How to build a nanobody for the gas vesicle protein patch at Phe13 and Phe72

The target is a gas vesicle protein from Eubacteriales. Its binding site poses a chemical problem: a greasy surface, made of Phe13, Val16, Val17 and Leu18 on a helix and Ile69, Leu70 and Phe72 near a strand, lies beside the charged residues Asp5, Arg8, Asp12 and Arg15. A binder has to cover the greasy part without stranding polar groups or placing charges badly. Structures and outcomes here are all computed, and no laboratory affinity measurement supports them.

Target sequence: MGVVDVVRATEDFFRVVLNKDTSVIAVVPTEDGWNVRAEVIEDIEYLRERAKDDVVALYEVRLDRLLNILGFDRIDMRERDDFGSKG

Starting nanobody sequence: QVQLQESGGGLVQAGGSLRLSCTYSGQISPNSAFGWFRQAPGKERETVATILVLPGFTQYADAVKGRFTISRDNAKDTVYLEMNSLKPEDTAVYYCASTELFSGGGKYDNWGQGTQVTVSS

Computed backbone of the complex, before any changes:
Amino acid sequence: MGVVDVVRATEDFFRVVLNKDTSVIAVVPTEDGWNVRAEVIEDIEYLRERAKDDVVALYEVRLDRLLNILGFDRIDMRERDDFGSKG
Amino acid sequence: QVQLQESGGGLVQAGGSLRLSCTYSGQISPNSAFGWFRQAPGKERETVATILVLPGFTQYADAVKGRFTISRDNAKDTVYLEMNSLKPEDTAVYYCASTELFSGGGKYDNWGQGTQVTVSS
């Protein structure tokens, strides 16, 4: 089972179960499977009221060797990066 | 191939409760997911709640959080949608659907026939 299968399993989990589109940004092998880092752009009403629309949530998803989802956590939230800024 | 049969719909007054059942037959796996969806006249079908068979992760649409509960009883081959504090806006045909993660192409590919829920004011 290759990295492409792990990415697809993670994307399918987010789409089908969590009803979210995601971008996988890292796949890390573990003793029992994989840890996957994925980003979701969050459209939170509270942040809209404060004129902050581009929040990125970072998730860590754990899969076993058969690509069963073992668990997931939201591990960070940040404003969307401005890669063109001097900083 | 998984076959799905919904039941439990009906007419209920606002503030009331209803439990929908989705009985499934055929082979399911830890990677199976089930969902409840609804479609009101003139609207697009929308996700209501989802459950992943293993380990039972659930997710809800914002409009139903705190009022609806999805659950699965493996002994009865049934997925439930327990609907409380019903509102007229919940009136719709409710569908049960299933898929296999990974092999289902990121979408639900097995659908029941639907059951009507009508919430009167």

Residue numbers run sequentially along each chain, not by an antibody numbering scheme. In the starting model, binder residues Leu52 and Phe57 in CDR2 and Leu101 in CDR3 cover much of the greasy surface. Asn31 in CDR1 hydrogen-bonds to target Asn68, and the side chains of Thr50 and Tyr108 hydrogen-bond to the target's backbone at Val17 and Val16. Each trial below changes the best design so far.

Trial 1. What happens when N31F in CDR1 is combined with P55L in CDR2 and G105E in CDR3?
Prediction: Affinity decreases sharply, and the best design so far stays in place. The model finds no reliable binding mode, so there are no new contacts to read. Before the change, Asn31 hydrogen-bonds to target Asn68, Pro55 lies at the edge of Ile69 and Leu70, and Gly105 only grazes Arg8 and Asp12. One likely factor is that the phenylalanine side chain cannot replace asparagine's hydrogen bond, though the three mutations are not separated.

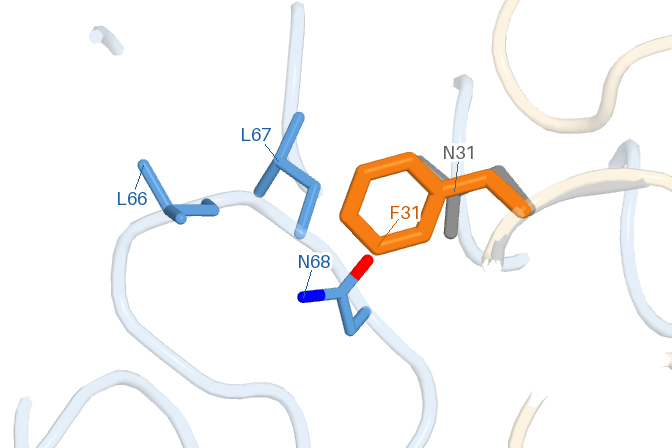
Close-up of N31F, laid onto the earlier design's pose, beside target residues Leu66, Leu67 and Asn68, with the old side chain gray, the new one orange and the target blue. Each close-up shows one of several predicted models, with close polar atoms joined by dashes; only those that persist from model to model count as bonds in the text.

Trial 2. Can the binder accept N31D in CDR1 together with F57S and Q59Y in CDR2?
Prediction: The trio underperforms by a wide margin in silico and is not kept. Phe57 starts out against target Phe13, Ile69, Leu70, Gly71 and Phe72, while Gln59 rests on Leu18 and Asn31 bonds to Asn68. With the mutations, no dependable pose emerges. Serine is small and polar, so it probably cannot cover the greasy area that phenylalanine covers, but N31D and Q59Y may share the blame.

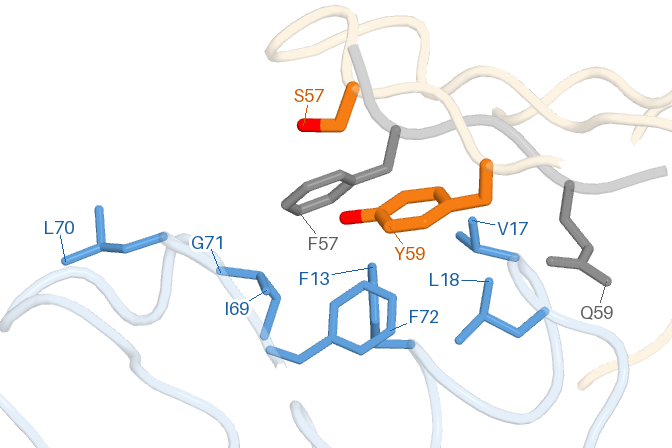
Close-up of F57S and Q59Y near target residues Phe13, Val17, Leu18, Ile69, Leu70, Gly71 and Phe72.

Trial 3. What do L101S and K107R, both in CDR3, do to the interface?
Prediction: The modelled interaction gets much weaker, and the best design so far is unchanged. Leu101 normally sits against target Asp12, Phe13 and Val16; Lys107 makes only slight contact with Val16. The variant has no trustworthy pose to compare. K107R keeps the positive charge, whereas L101S swaps a greasy side chain for a small polar one, which may deprive Phe13 and Val16 of a suitable partner.

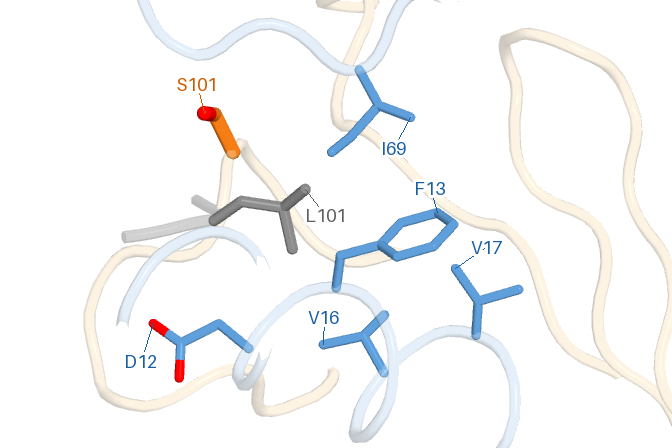
Close-up of L101S near target residues Asp12, Phe13, Val16, Val17 and Ile69.

Trial 4. How does the design respond to A33D in CDR1, T50F in CDR2 and K107Y in CDR3?
Prediction: It falls far behind the best design so far, which stays as it is. Thr50 loses its place in the model, where its side chain had hydrogen-bonded to the backbone of target Val17 and touched that residue. Ala33 and Lys107 had been only marginal neighbours of the valines. No clear pose replaces the old one. A33D would bring a negative charge toward greasy Val16 and Val17, a plausible cost, but the trial cannot single it out.

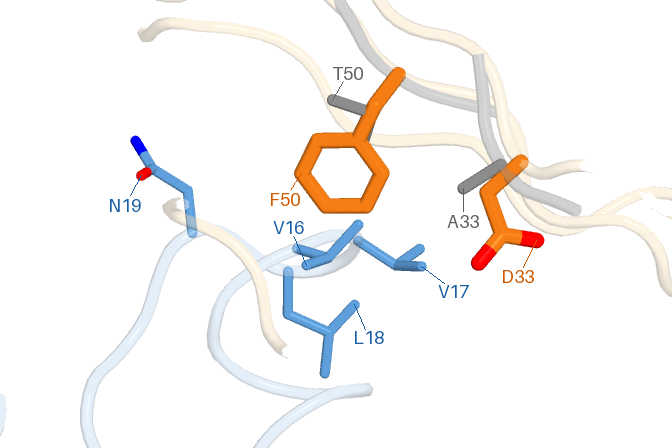
Close-up of T50F and A33D, laid onto the earlier design's pose, near target residues Val16, Val17, Leu18 and Asn19.

Trial 5. Does adding greasy bulk help, with A33V in CDR1 and L101F in CDR3?
Prediction: No; expected affinity drops steeply, and neither mutation is carried forward. The old Leu101 touches target Asp12, Phe13 and Val16, with Ala33 making light contact with Val16 and Val17. The model offers no secure arrangement for the larger pair. Both new side chains are greasy, so polarity is not the obvious problem; the extra size may simply not fit, in one position or both.

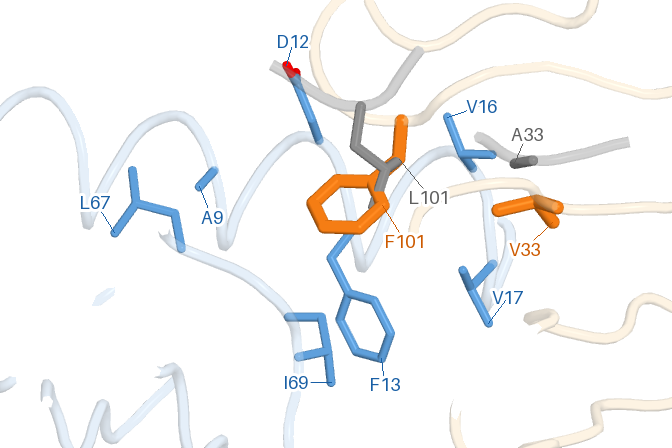
Close-up of L101F and A33V near target residues Ala9, Asp12, Phe13, Val16, Val17, Leu67 and Ile69.

Trial 6. What if T50L in CDR2 joins G106L and Y108I in CDR3?
Prediction: The variant ranks far below the best design so far and is dropped. At the outset, the side chains of Thr50 and Tyr108 hydrogen-bond to the target's backbone at Val17 and Val16, and each also touches that valine. Gly106 is a minor neighbour of Asp12, Arg15 and Val16. The binding mode becomes uncertain. Leucine and isoleucine side chains cannot make those hydrogen bonds, which may contribute, although G106L adds bulk at the same time.

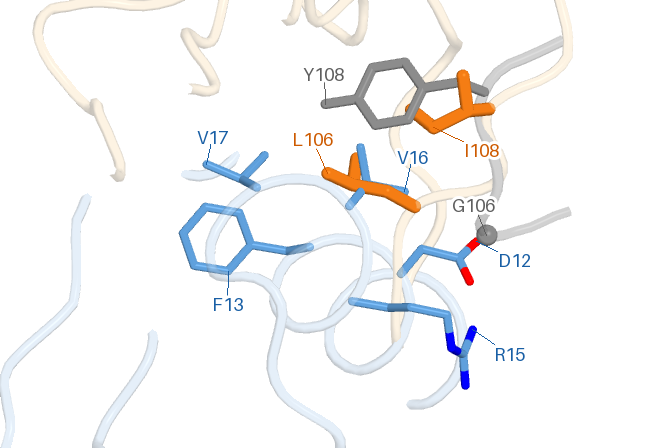
Close-up of G106L and Y108I, laid onto the earlier design's pose, near target residues Asp12, Phe13, Arg15, Val16 and Val17.

Trial 7. Would T50D and P55V in CDR2, with K107R in CDR3, serve better?
Prediction: Computed binding worsens greatly, leaving the best design so far in place. Thr50 had both a hydrogen bond to the backbone of target Val17 and contact with its side chain, while Pro55 and Lys107 had little contact of their own. The new variant yields no pose worth interpreting. Aspartate's negative charge seems poorly suited to a spot beside a greasy valine, but P55V and K107R change along with it.

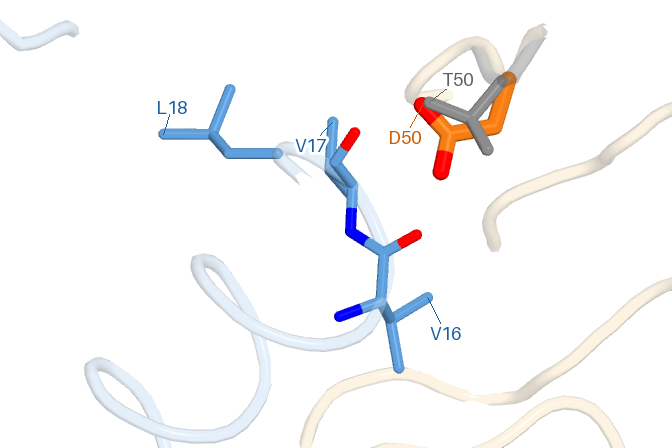
Close-up of T50D, laid onto the earlier design's pose, near target residues Val16, Val17 and Leu18.

Trial 8. Can the CDR2 pair L52F and F57Y improve the greasy contact?
Prediction: Modelled affinity decreases plainly, so the pair is set aside. This time there is a readable pose. Phe52 keeps leucine's contacts with target Phe13, Val17 and Ile69, but Tyr57 keeps only Phe72 and gives up Phe13, Ile69, Leu70 and Gly71. Binder Asn31 gains a hydrogen bond to the backbone of Leu67, while Phe102 loses contact with that residue. The smaller greasy contact around position 57 probably matters, though it could follow from either mutation.

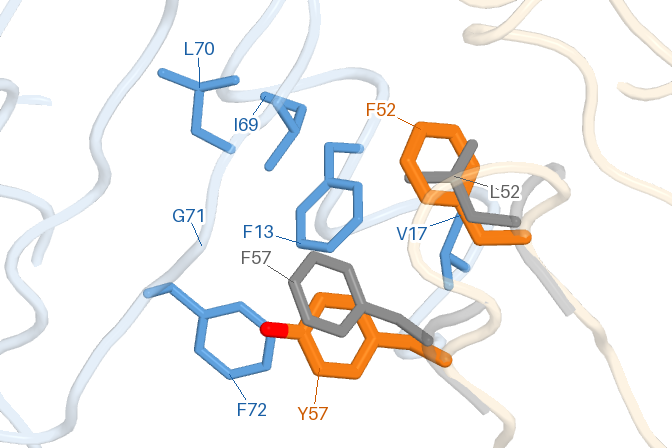
Close-up of F57Y and L52F near target residues Phe13, Val17, Ile69, Leu70, Gly71 and Phe72.

Trial 9. What follows from P55I in CDR2 and K107R in CDR3?
Prediction: The pair outperforms its parent in silico and becomes the best design so far. Ile55 now rests firmly on target Leu70, where proline had only skimmed it; Arg107 stays a slight neighbour of Val16. Asn31 trades its bond to Asn68 for hydrogen bonds to the backbone of Leu67 and Ile69. Phe57 gains Val17 but leaves Phe13 and Ile69. Isoleucine's greasy side chain matches leucine well, a likely benefit, but K107R comes with it.

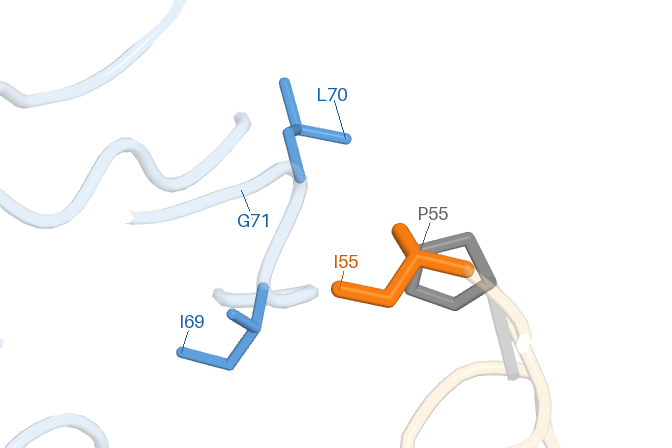
Close-up of P55I near target residues Ile69, Leu70 and Gly71.

Trial 10. How do G105H and Y108L in CDR3 affect the new design?
Prediction: The interaction gets plainly weaker in the model, and the mutations are not retained. His105 gains contact and a hydrogen bond with target Arg8, and the backbone of Gly106 gains a hydrogen bond to Asp12. At position 108, however, tyrosine's hydrogen bond to the Val16 backbone disappears, and leucine has only faint contact with Val16. Losing the aromatic ring there may outweigh the polar gains.

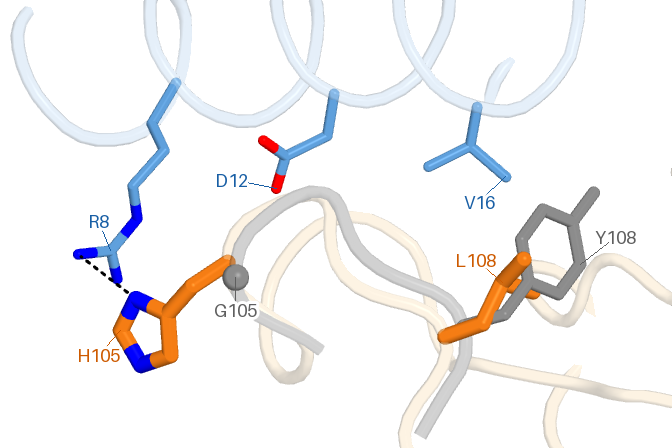
Close-up of G105H and Y108L near target residues Arg8, Asp12 and Val16.

Trial 11. What does F57Y in CDR2 do when S103I in CDR3 comes with it?
Prediction: Expected affinity increases, and this pair joins the best design so far. Tyr57 keeps the contacts phenylalanine has in this parent, with target Val17, Leu18 and Phe72. Position 103 has no lasting contact before or after. The one listed gain is a hydrogen bond from the backbone of Gly106 to Asp12. That bond may help, but the contacts do not show which mutation deserves credit. Tyrosine at 57 also appears in the weaker Trial 8, so its effect seems to depend on its surroundings.

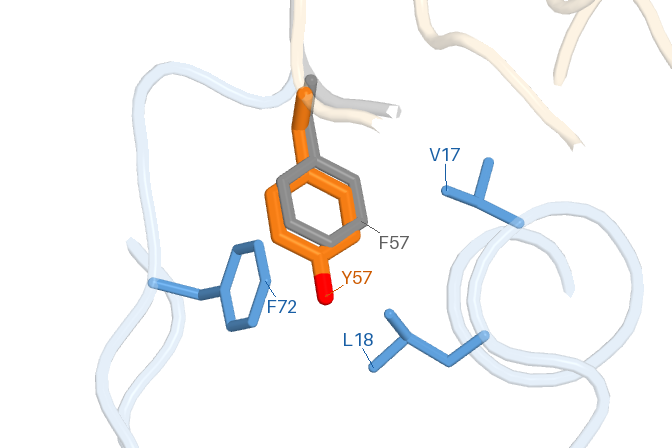
Close-up of F57Y near target residues Val17, Leu18 and Phe72.

Trial 12. Is a larger ring useful at the edge, through Q59W in CDR2 with G106V in CDR3?
Prediction: The result is far worse than the best design so far, which remains unchanged. Trp59 actually touches more of the target, reaching Val17, Leu18 and Asn19, and hydrogen-bonds to the backbone of Leu18. Val106, though, loses the backbone hydrogen bond that glycine made to Asp12. Binder Arg107 also moves against Val16 and Arg15. Two positive charges close together are unfavorable, which may be part of the cost.

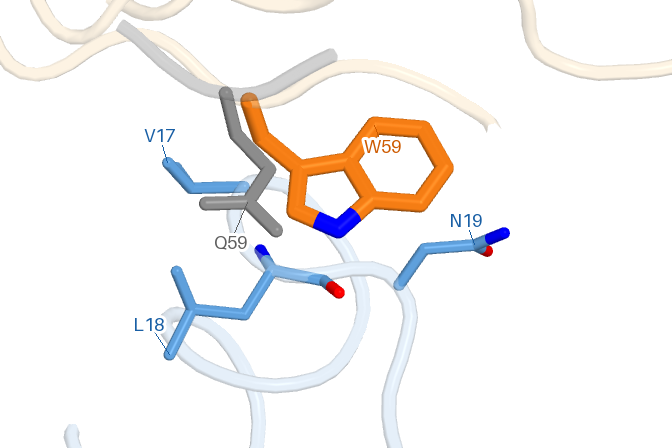
Close-up of Q59W near target residues Val17, Leu18 and Asn19.

Trial 13. Do L52I and I55T in CDR2 work alongside Y108I in CDR3?
Prediction: Computed affinity collapses, and none of the three is kept. Leu52 had covered target Phe13, Val17 and Ile69, Ile55 had covered Leu70, and Tyr108 had both touched Val16 and bonded to its backbone. No convincing pose survives. Threonine is more polar than isoleucine and so a poorer match for Leu70, but the loss of tyrosine or the reshaped residue 52 could matter as much.

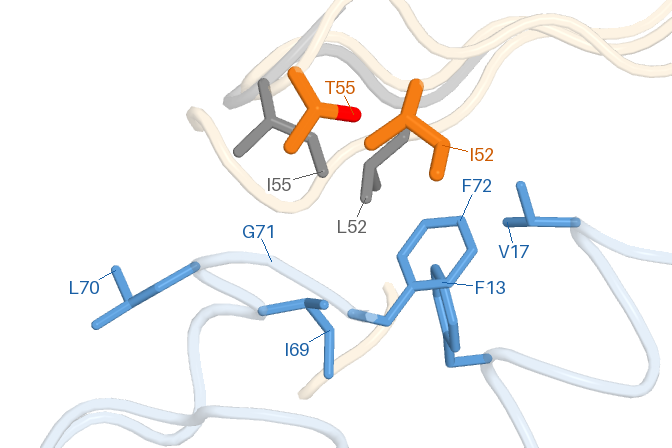
Close-up of L52I and I55T near target residues Phe13, Val17, Ile69, Leu70, Gly71 and Phe72.

Trial 14. What is the effect of N31V in CDR1, L52M in CDR2 and G105R in CDR3?
Prediction: The trio trails the best design so far by a large margin and goes no further. Asn31 had been hydrogen-bonding to the backbone of target Leu67 and Ile69 while touching Asn68. Leu52 had covered Phe13, Val17 and Ile69, and Gly105 had merely brushed Asp12. The model cannot place the variant with assurance. Valine's side chain cannot form asparagine's hydrogen bonds, a probable weakness that the other two mutations prevent us from isolating.

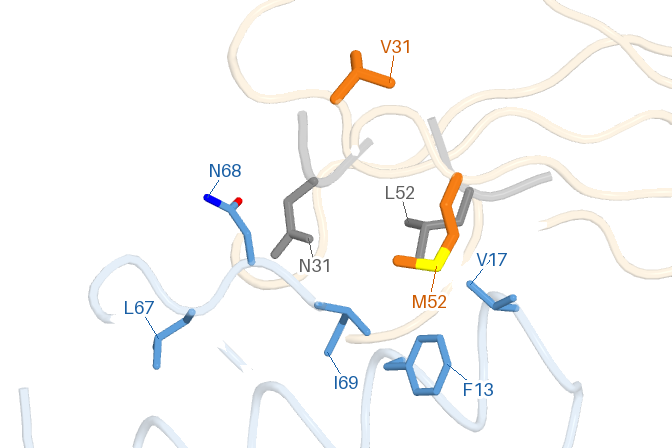
Close-up of L52M and N31V near target residues Phe13, Val17, Leu67, Asn68 and Ile69.

Trial 15. How do T50K and I55L in CDR2 combine with F102I in CDR3?
Prediction: They underperform in silico, though the pose stays readable; the best design so far holds. Lys50 hydrogen-bonds to the backbone of target Val16 instead of Val17 and touches both. Leu55 shifts from Leu70 to Gly71 and Phe72. Ile102 keeps Arg8, Ala9 and its backbone hydrogen bond to Asp12, but loses Asp5 and Leu67. Elsewhere, Pro30 gains Asn68, Leu101 gains Ile69, and Gln59 loses Leu18. With gains and losses so mixed, the contacts do not settle the cause.

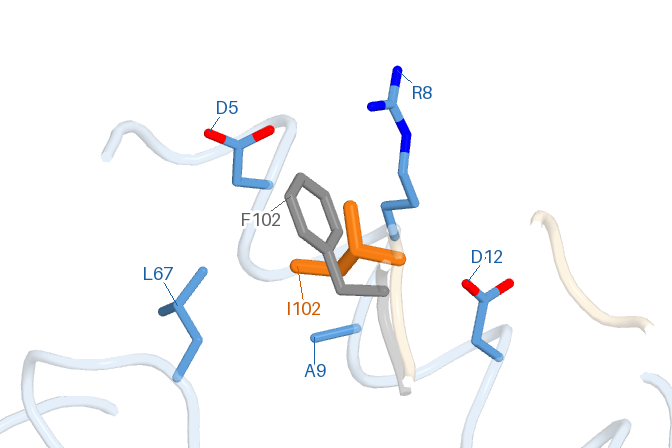
Close-up of F102I near target residues Asp5, Arg8, Ala9, Asp12 and Leu67.

Trial 16. What if side chains are trimmed, with L54G in CDR2 and F102G in CDR3, while D109K changes a charge in CDR3?
Prediction: The modelled interaction gets stronger, and all three mutations enter the best design so far. Gly54 gives up leucine's contact with target Asn68. Gly102 gives up Asp5, Arg8, Ala9 and Leu67, yet its backbone still hydrogen-bonds to Asp12. Position 109 has no lasting contact either way. Pro30 now meets Asn68, and Ile55 adds Ile69 to its contacts. The contacts do not fully explain the gain; the lost side chains may simply be dispensable.

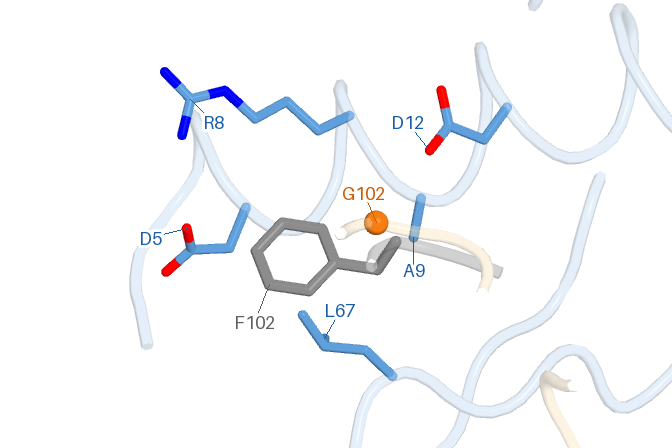
Close-up of F102G near target residues Asp5, Arg8, Ala9, Asp12 and Leu67.

Trial 17. Can positive charge help in CDR3, through G102K and G105R?
Prediction: Affinity holds about level, so the best design so far is not replaced. Lys102 touches target Asp5, Arg8 and Ala9 and keeps the backbone hydrogen bond to Asp12. Arg105 lies against Arg8, and its backbone also bonds to Asp12. Thr50 regains contact with Val17. More contact brings no clear benefit, perhaps because attraction to the acidic residues is offset by positive charge near Arg8.

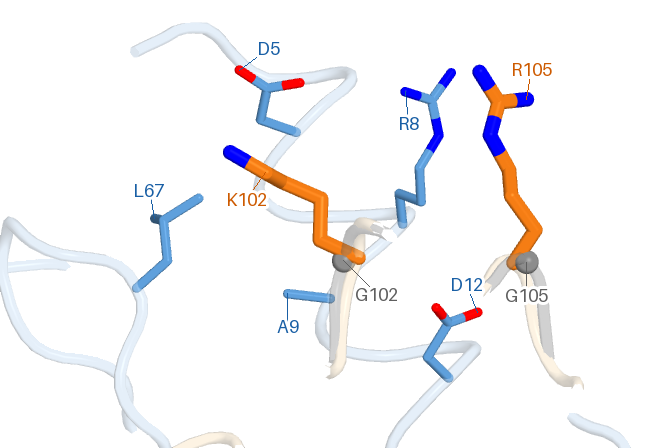
Close-up of G102K and G105R near target residues Asp5, Arg8, Ala9, Asp12 and Leu67.

Trial 18. What do I103S and Y108F, both in CDR3, change?
Prediction: Almost nothing in the ranking; the variant roughly ties, and the best design so far stays. Phe108 keeps contact with target Val16 but loses tyrosine's hydrogen bond to its backbone. Ser103 and Gly104 gain backbone hydrogen bonds to Asp12, and Leu101 gains Val16 and Val17. These gains may balance the lost bond, so the trial does not show that the tyrosine hydroxyl is unimportant.

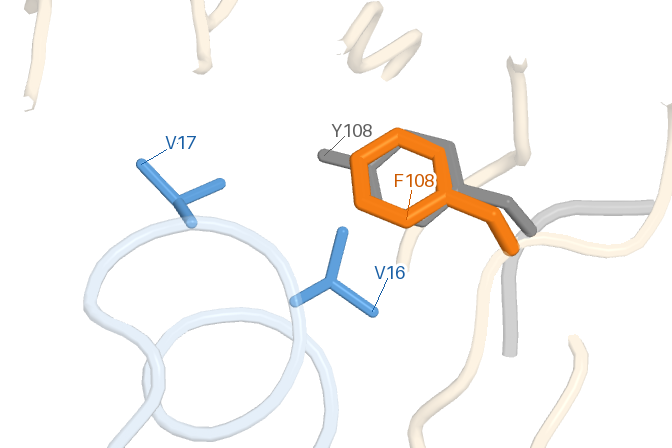
Close-up of Y108F near target residues Val16 and Val17.

Trial 19. Do two aromatic replacements, Q59F in CDR2 and L101Y in CDR3, strengthen the design?
Prediction: The model says the reverse, with a large loss of affinity, and the best design so far stands. Phe59 touches target Leu18 and Asn19. Tyr101 keeps Asp12 and Phe13, adds Ile69 and hydrogen-bonds to its backbone. Thr47 gains Asn19 and Thr50 gains Val17. Asn31, however, loses its hydrogen bonds to the backbone of Leu67 and Ile69 and its contact with Asn68. Losing that polar anchor may cost more than the new contacts return.

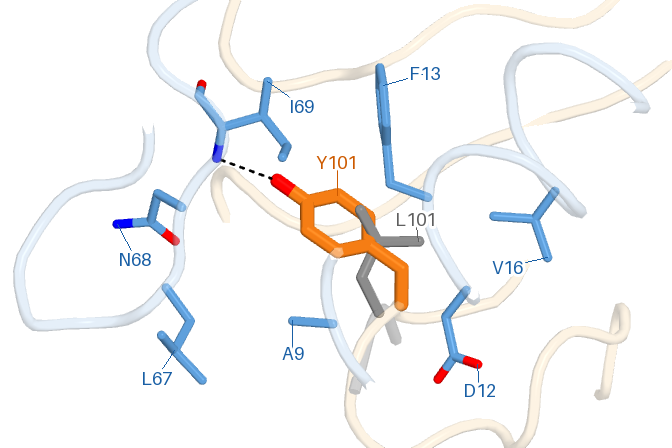
Close-up of L101Y near target residues Ala9, Asp12, Phe13, Val16, Leu67, Asn68 and Ile69.

The overall best is the design from Trial 16. It carries L54G, P55I, F57Y, F102G, S103I, K107R and D109K, and its predicted affinity is far higher than that of the starting nanobody.

Final nanobody sequence: QVQLQESGGGLVQAGGSLRLSCTYSGQISPNSAFGWFRQAPGKERETVATILVGIGYTQYADAVKGRFTISRDNAKDTVYLEMNSLKPEDTAVYYCASTELGIGGGRYKNWGQGTQVTVSS

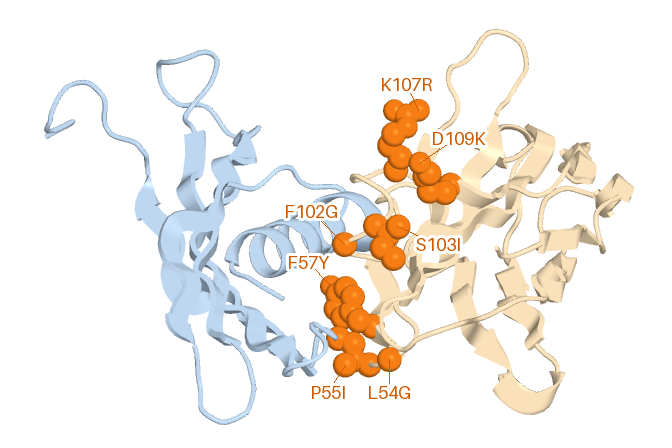
The whole final complex, with the target pale blue, the binder pale orange and the side chains that differ from the start shown as orange spheres.

What does this target want from a binder? The predictions favor a greasy center with a few well-placed polar contacts. Leucine at 52 and 101 suits the surface around Phe13; every replacement tried there ranks lower, though always alongside other mutations. Isoleucine at 55 suits Leu70 and Ile69, while leucine, valine and threonine appear only in weaker combinations. At 57 an aromatic side chain looks useful: tyrosine is in the final design, but it also occurs in one losing pair.

Around this center, the predictions favor asparagine at 31, to bond with the loop from Leu67 to Ile69, and threonine at 50, to bond with the backbone of Val17. Glutamine at 59 is a safer choice than the larger aromatics, even when those touch more of the target. At 108, tyrosine or phenylalanine holds up beside Val16, while leucine and isoleucine accompany losses.

Near Asp12, the CDR3 backbone does much of the work. Glycine at 102 suffices, and glycine at 106 is worth keeping, since leucine and valine there come only with large losses. Added positive charge near Arg8 or Arg15 deserves caution, although G105R with G102K is roughly neutral. Most mutations were tested together, so these are leads to test one at a time, not settled rules. Above all, more contact does not by itself mean stronger predicted binding.